The surface this binder covers is a mostly helical patch of 8-amino-7-oxononanoate synthase from Cytophagia. Several helices and one loop contribute to it, placing leucines, an isoleucine and a tryptophan among polar and charged side chains. The binder is a 63-residue minibinder built around three helices.

Target sequence: MSKIQQYLVDQLEIRRKDGLLRSLQHVDHFIDFCSNDYLGLAKNQELNQLITKDFENWLAQNNGQIPINGATGSRLISGNNSLVENFEIACAQIHHAEAALLFGSGFEANLGLLSSISQADHIVFCDQLLHASIIDGIRLGKGKKVIFKHNDWEALSTELAKYPHQTKWVVVESIYSMDGDQAPLQKYIELKQLYDFELIVDEAHSGGVHGFKGAGLVQELGLVEQVFARVITFGKAWGNAGAVVLGSQALRQYLINFARSFIYSTGPTPAHICALLTTLHFIQIQDELREKLKKNITFFQEHNSHPNWGKSQSAIQTFIVPGNQEVRRIAQVAQEKGFGLKPIVYPTVPKEEERIRITLSALTQQKDMLDLIQLLESNI

Starting binder sequence: MDFFSEFMALMILLAGIPDDSETGKKLFKYYKRFREDGGRSMTPEEKEEALRLARELVKKYFK

Backbone model:
Amino acid sequence: MSKIQQYLVDQLEIRRKDGLLRSLQHVDHFIDFCSNDYLGLAKNQELNQLITKDFENWLAQNNGQIPINGATGSRLISGNNSLVENFEIACAQIHHAEAALLFGSGFEANLGLLSSISQADHIVFCDQLLHASIIDGIRLGKGKKVIFKHNDWEALSTELAKYPHQTKWVVVESIYSMDGDQAPLQKYIELKQLYDFELIVDEAHSGGVHGFKGAGLVQELGLVEQVFARVITFGKAWGNAGAVVLGSQALRQYLINFARSFIYSTGPTPAHICALLTTLHFIQIQDELREKLKKNITFFQEHNSHPNWGKSQSAIQTFIVPGNQEVRRIAQVAQEKGFGLKPIVYPTVPKEEERIRITLSALTQQKDMLDLIQLLESNI
Amino acid sequence: MDFFSEFMALMILLAGIPDDSETGKKLFKYYKRFREDGGRSMTPEEKEEALRLARELVKKYFK
Repeated sequence: MSKIQQYLVDQLEIRRKDGLLRSLQHVDHFIDFCSNDYLGLAKNQELNQLITKDFENWLAQNNGQIPINGATGSRLISGNNSLVENFEIACAQIHHAEAALLFGSGFEANLGLLSSISQADHIVFCDQLLHASIIDGIRLGKGKKVIFKHNDWEALSTELAKYPHQTKWVVVESIYSMDGDQAPLQKYIELKQLYDFELIVDEAHSGGVHGFKGAGLVQELGLVEQVFARVITFGKAWGNAGAVVLGSQALRQYLINFARSFIYSTGPTPAHICALLTTLHFIQIQDELREKLKKNITFFQEHNSHPNWGKSQSAIQTFIVPGNQEVRRIAQVAQEKGFGLKPIVYPTVPKEEERIRITLSALTQQKDMLDLIQLLESNI
Repeated sequence: MDFFSEFMALMILLAGIPDDSETGKKLFKYYKRFREDGGRSMTPEEKEEALRLARELVKKYFK
């Protein structure tokens, strides 16, 4: 083995000894409590048939001007067309935004937005529990990062007061991926009466699930006009891939010119955009699936009793199991019984707050919820 | 130029909004043909009328 190969092996061994080594696993044989497929759309046969038919119909009408497979260039060079622009227009209108810009993923959207909007004399206030991808975007930007205690609008007010003259950004998630709890968005909007700042909300866990026609939690609360930018991923409730940044026309033009993850990425395929168009239509009329998800969340909450369950009212539920070894042991017991779930360990979460993270969906069966609850509660 | 995506985008906005007017009834007939074949059976004149009717209703409900 070469010295370079041995270096790689040695680095992986350090991670293995620390209990931090990652591996790719096949999970298609498990009962799903780990995906973010909140409405079951990734497995929805009716949606799949509509996507196929709509794409075939688009192909039949295409006169050979738009490539049918790949864009083979960025949207600034060769990858822009009326298909993607019409999706962006419809997507913006459904979400009550002036404009939308499509990115390849939620990560690329967050990276492009948050790395490009701030200048060195700007302050970026970050909720303590922001997802690492959002933090990475902020860290690549020029602005000063200031962390505030999770959902603590009073602590945020205190921090905002320290910077009365600087341009200020506040970045939150509408629903947090680790705890499943909701940001106090109304309180943050009330702070705009006292302080001059703009609010950016990642709606990865509320898009498609919350709001009229699934337009997200910000829209549900009537706050769209007061939020500078929203990020909606299509990789969760939509059962697909990609994301949009929603905001003003000026923001859309700014991101086209300054967001490196947009500028340097190959444009979307026609098949992908047709699928997103079909899914945009389909998801907005899925009130029955949204209601079924809500009923499953209620059922799960009514049938657990152990104090180690978290307080989430969303599809994301947590069972606290202190200690990296113990949370891994309990996760393995559940996986051996056929449940797809993952332990979340220190340092991803604080010590003594290690947990089993559960995701519920419209497809989740009551028997499986009861079996999982009993399994976890009896093994603590 | 891209009838499929333009008409689909307009009809996405109108989803779940009933309209019993003559405009709404005629538009619904075009939408049924569109869902069947993407507009392949529609003449250029029919496609332009479908877009006009859809834009008229979008303006009615989203203005």

In the starting model, the binder's first helix makes most of the contacts. Its Phe4 rests against target Trp58, its Met8 and Ile12 meet the region around target Leu277 and His281, and its Leu13 lies against target Gln93 and Ile94. From the second helix, Tyr31 hydrogen-bonds to target His281 and Arg35 forms a salt bridge with target Asp54.

All structures and binding changes described here come from computation, and none has been measured in the lab. Each variant is made from, and compared with, the best design so far, called the parent. Substitutions always refer to the binder.

The first variant is Ile12Gln/Arg40Lys, and its predicted affinity for the target is much worse. In the parent, Ile12 nestles among target Ile94, Leu277, Leu280 and His281, with a backbone hydrogen bond to Gln284, while Arg40 only grazes the target from a loop. The variant cannot be placed reliably, so there are no new contacts to inspect. A polar amide in a largely nonpolar site is the likelier cause, although the two substitutions are not separated here. The parent stays.

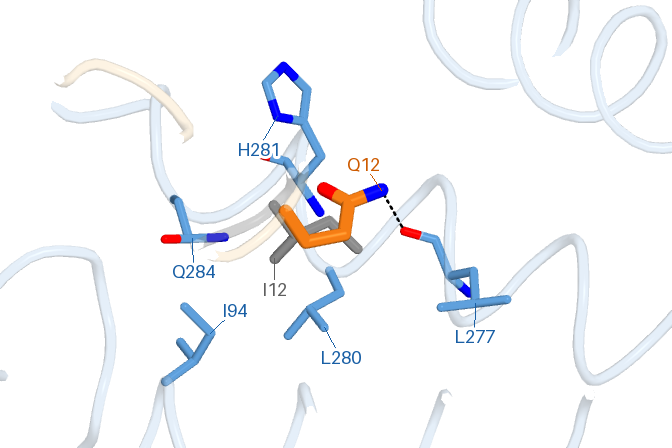
Ile12Gln beside target Ile94, Leu277, Leu280, His281 and Gln284, with the old side chain in gray, the new one in orange and target residues in blue. The close-ups each come from a single predicted structure, whose polar contacts are dashed; the description keeps to bonds found in a majority of the models.

Computationally, the binder carrying Met8Phe/Phe62Tyr binds more favorably than the parent. Phe8 keeps the methionine's contacts with target Leu277 and His281 and also reaches Asp54 and Thr278, suggesting that a broad, rigid ring covers this spot more fully. Binder Phe62 has no consistent partner, whereas Tyr62, with its added hydroxyl, hydrogen-bonds to target Lys213. Binder Leu13 also gains a backbone hydrogen bond to Lys213, while Asp2 loses its bond to target Trp58. Either substitution could account for the gain, and both enter the new parent.

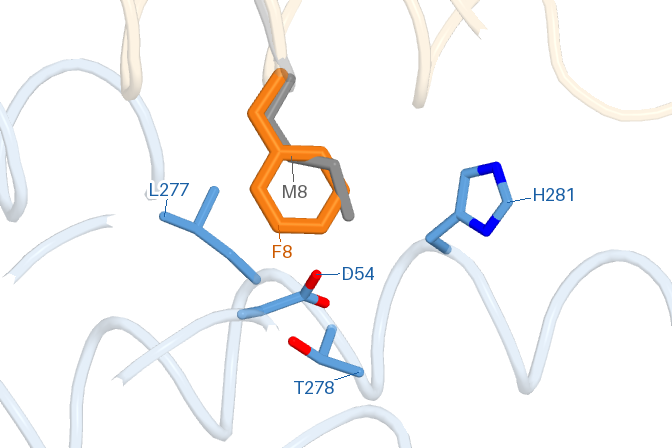
Met8Phe with target Asp54, Leu277, Thr278 and His281.

The predicted binding call for Arg35Ala is a large loss. Arginine pairs its positive charge with target Asp54, but alanine is short and neutral and merely brushes Lys53 and Asn57. Other contacts go too: binder Phe4 with Asp54, Phe8 with His281, and Leu13 with Lys213. The salt bridge may therefore help seat the first helix as well as supplying attraction of its own. Arg35 is retained.

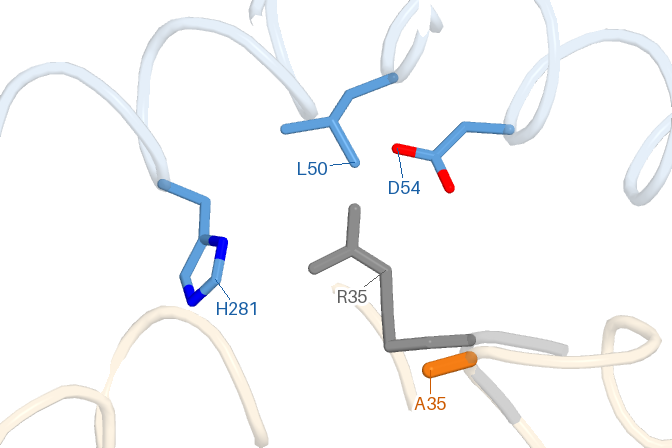
Arg35Ala with target Leu50, Asp54 and His281.

Arg40Ala is evaluated next, and the predicted effect on binding is neutral. This arginine only skims target Asn57 and Ala60, and the alanine is just as loosely associated with Gln61. The backbone bond from binder Leu13 to target Lys213 disappears without evident cost. The same truncation thus matters at position 35, where the charge has a partner, and makes little difference here, where it has none. The parent is unchanged.

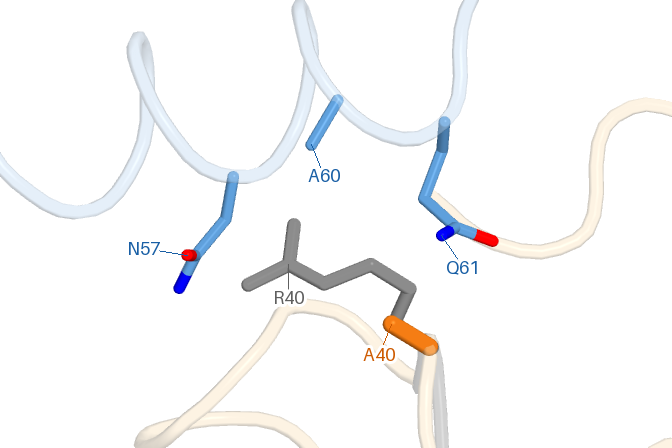
Arg40Ala with target Asn57, Ala60 and Gln61.

With Tyr31Asp, the binder is expected to bind about as tightly as the parent. The tyrosine's hydrogen bond to target His281 is lost, and the shorter aspartate finds no lasting partner. Binder Phe4 and Ile12 also lose contact with target Asp54 and Ile94, respectively. That hydrogen bond appears dispensable, a reminder that a contact visible in a model need not contribute much. The substitution is not carried forward.

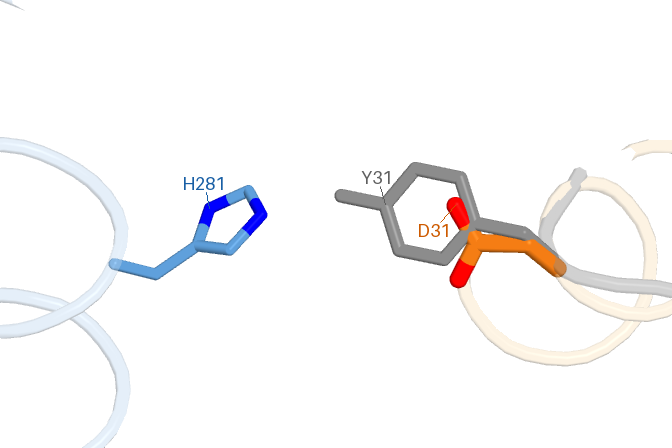
Tyr31Asp with target His281.

Once Glu6Lys/Gly38Asn is in the sequence, predicted affinity is far lower. In the parent, Glu6 makes only glancing contact with target Asn86, and the loop residue Gly38 hydrogen-bonds through its backbone to target Gln61. The variant yields no trustworthy bound arrangement. Adding a side chain where glycine lies so close to the target could crowd the interface, but the charge reversal at position 6 could also be responsible. Neither substitution is kept.

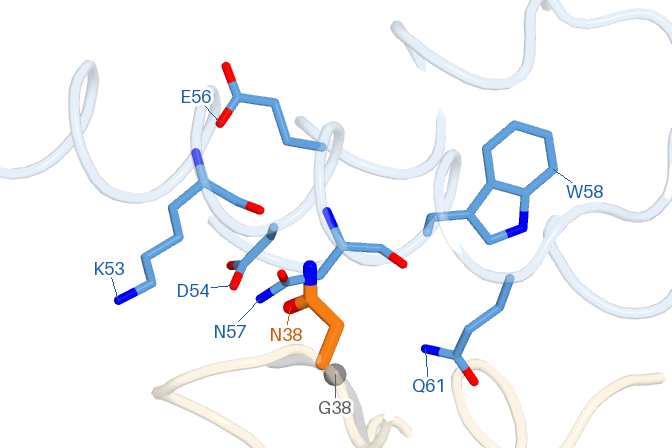
Gly38Asn, with the variant overlaid on the parent's pose, near target Lys53, Asp54, Asn57, Trp58 and Gln61.

For Ala9Glu/Ile12Met, modelled affinity is much worse. The parent's Ala9 sits directly against target Asn86, and its Ile12 occupies the site lined by Ile94, Leu277 and Leu280. Again, no dependable complex emerges. Glutamate brings bulk and charge to a close contact, and methionine, though nonpolar, is longer and more flexible than isoleucine. Either might disturb the fit of the first helix, and the parent stands.

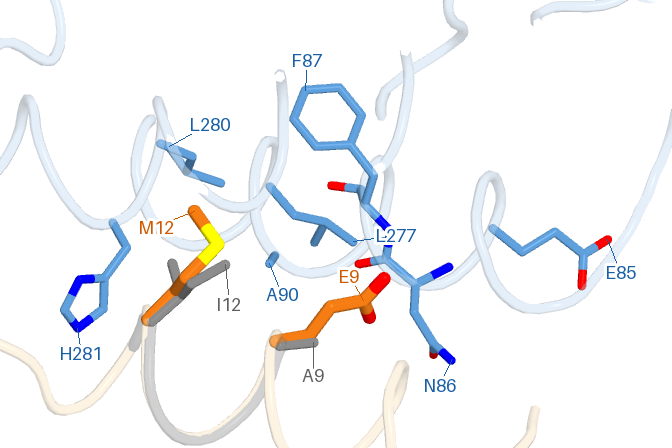
Ala9Glu/Ile12Met overlaid on the parent's pose, with target residues including Asn86, Ala90, Leu277, Leu280 and His281.

The binder carrying Glu36Asp is computed to bind comparably to the parent. Glu36 forms a salt bridge with target Lys53, whereas aspartate, one methylene shorter, only just reaches Lys53 and Asn57. This ion pair seems to matter less than the one made by neighboring binder Arg35, perhaps because water competes well for it or because the retained negative charge suffices. Glu36 stays.

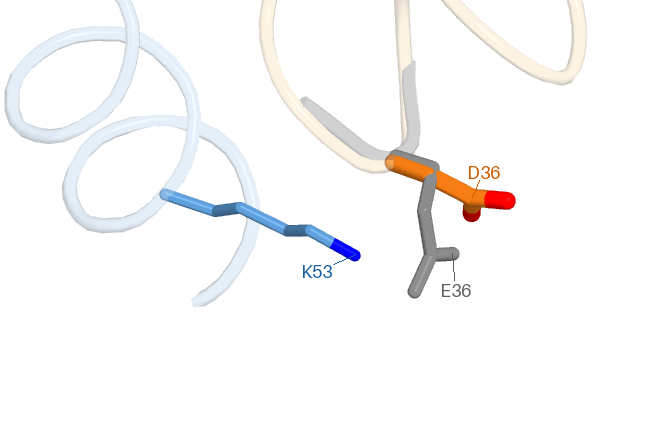
Glu36Asp with target Lys53.

For Ile12Val, the predicted binding call is a gain. Valine gives up target Ile94 but keeps Leu277, Leu280, His281 and the backbone bond to Gln284. Elsewhere, binder Ser5 gains contact with target Ser82 and loses its hydrogen bond to Asn86, and binder Tyr62 meets Gln93. Binder Phe4 and Phe8 lose touch with Asp54 and His281, respectively. One reading is that a smaller branched, nonpolar side chain lets the helix settle more comfortably, which also fits the poor results of the variants containing the longer glutamine and methionine. Val12 joins the parent.

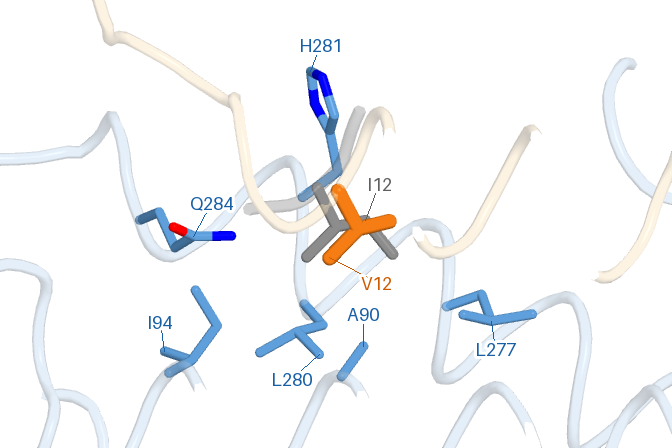
Ile12Val with target Ala90, Ile94, Leu277, Leu280, His281 and Gln284.

When Ala15Ser is assessed, the predicted effect on binding is unfavorable. Ala15, in the loop after the first helix, lies against target His281 and Gln284 and makes a backbone hydrogen bond to Lys213. Serine keeps the His281 and Lys213 contacts and adds a hydrogen bond to the backbone of His281, but loses Gln284. The new bond may not repay the cost of removing water from a hydroxyl in a snug site. Ala15 remains.

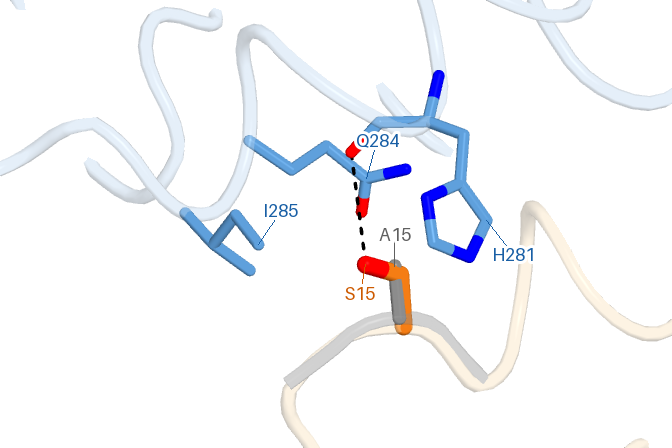
Ala15Ser with target His281, Gln284 and Ile285.

With Asp20Glu, binding is expected to be about as tight as before. Neither side chain at this loop position makes sustained contact with the target. Lengthening it preserves the charge and brings no partner within reach, so the parent is kept.

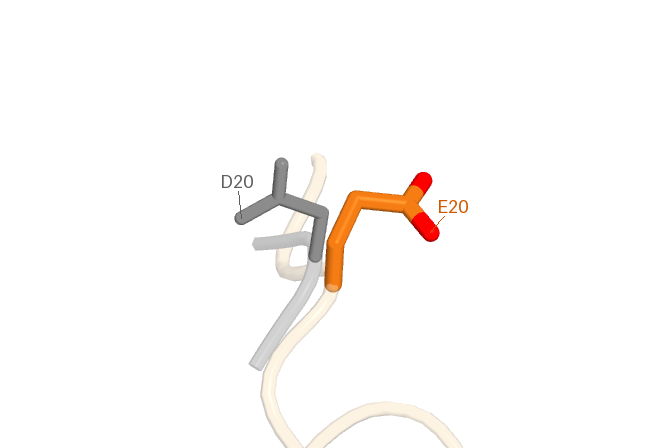
Asp20Glu, with no target residue near enough to be drawn.

After Phe28Met is introduced, predicted affinity is essentially unchanged. This position in the second helix has no regular target contact with either residue. Exchanging one sizable nonpolar side chain for another appears to be tolerated but offers the interface nothing, and Phe28 stays.

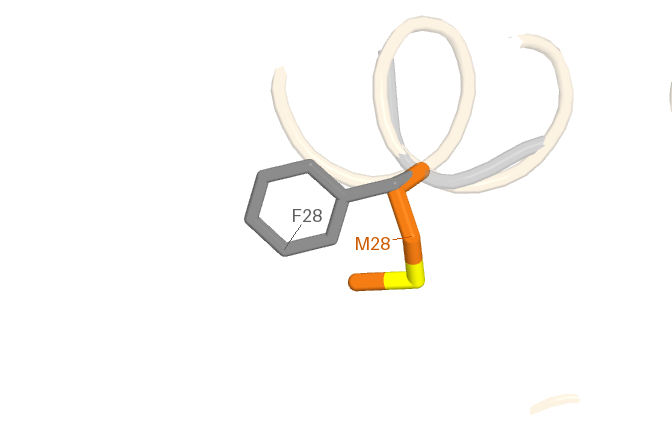
Phe28Met, with no target residue close enough to show.

For Tyr31Phe/Lys32Glu, modelled affinity is improved. Without the hydroxyl, the ring at position 31 trades its hydrogen bond to target His281 for a packing contact with the same residue. Position 32 has no stable target contact before or after its charge reversal. Binder Ser5 regains its hydrogen bond to Asn86 and Arg35 now also rests against Asp54, while the Ser5 contact with Ser82 and the Tyr62 contact with Gln93 fade. Together with the neutral aspartate result, this suggests that position 31 needs no hydrogen bond, but the gain cannot be assigned to either substitution alone. Both pass into the new parent.

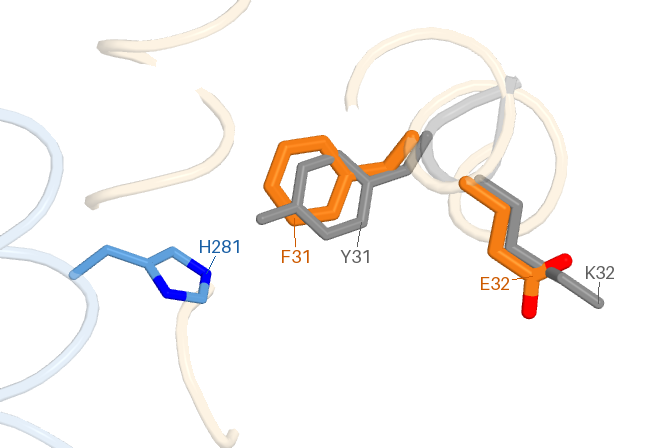
Tyr31Phe/Lys32Glu with target His281.

In the calculation, the binder carrying Gly24Met binds less favorably than the parent. Neither residue engages the target, yet the interface shifts. Binder Val12 loses target Leu277, Ala15 loses Gln284 and Ser5 loses its hydrogen bond to Asn86, while Ser5 picks up Ser82 and Tyr62 picks up Gln93 and Ile94. Direct contacts do not explain the result, though the added bulk may alter how the binder's own helices fit together. Gly24 is retained.

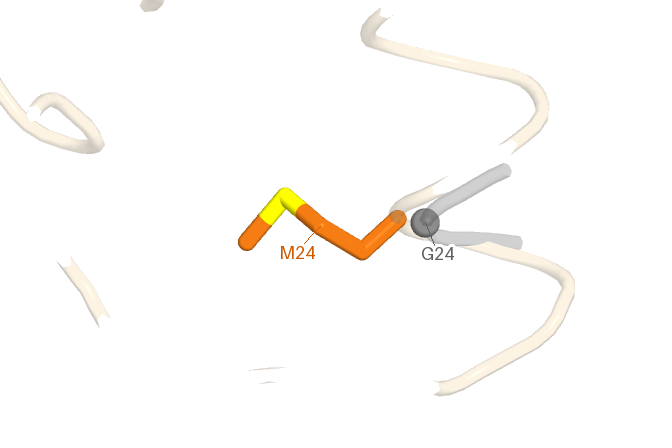
Gly24Met, with no target residue within drawing range.

The predicted call for Ala9Phe/Ala15Phe is a large loss. Both alanines lie directly against the target in the parent, Ala9 at Asn86 and Ala15 at His281 and Gln284. With two aromatic rings in their place, no reliable binding mode is found. Crowding at one or both sites is plausible and is consistent with the earlier variants at these positions. The parent is kept.

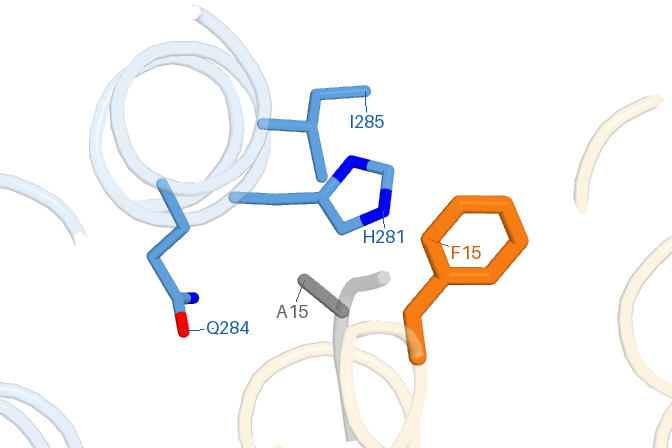
Ala15Phe with target His281, Gln284 and Ile285.

The best design overall carries Met8Phe/Ile12Val/Tyr31Phe/Lys32Glu/Phe62Tyr. It is predicted to bind far better than the starting design, and its interface is modelled with confidence.

Final binder sequence: MDFFSEFFALMVLLAGIPDDSETGKKLFKYFERFREDGGRSMTPEEKEEALRLARELVKKYYK

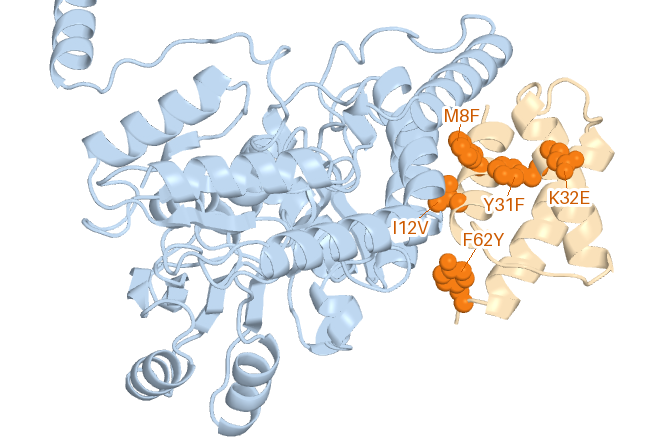
The final complex, with the target in pale blue, the binder in pale orange and the side chains that differ from the start as orange spheres.

Against this target, the predictions favor a closely fitted, largely nonpolar first helix. The preferred design has an aromatic ring at binder position 8 against target Asp54, Leu277 and Thr278, and a compact, branched valine at position 12 against Leu277, Leu280 and His281. Binder Phe4, Ser5 and Leu13, which were not varied, extend the interface to target Trp58, Asn86 and Ile94. Alanine is favored at positions 9 and 15. On the second helix, Arg35 should keep its salt bridge to target Asp54, and phenylalanine at position 31 is well accommodated against His281. Phe8 and Phe31 arrive alongside Tyr62 and Glu32, respectively, so their individual contributions remain uncertain, and Tyr62 has no steady target contact in the final model.

The predictions argue against removing Arg35, putting a hydroxyl at position 15 or adding bulk at Gly24. On the weaker evidence of paired substitutions, they also discourage long or polar side chains at position 12, enlarging either alanine, and combining a charge reversal at Glu6 with replacement of Gly38. Binder positions 20, 28, 36 and 40 tolerate the substitutions tried, with no predicted gain.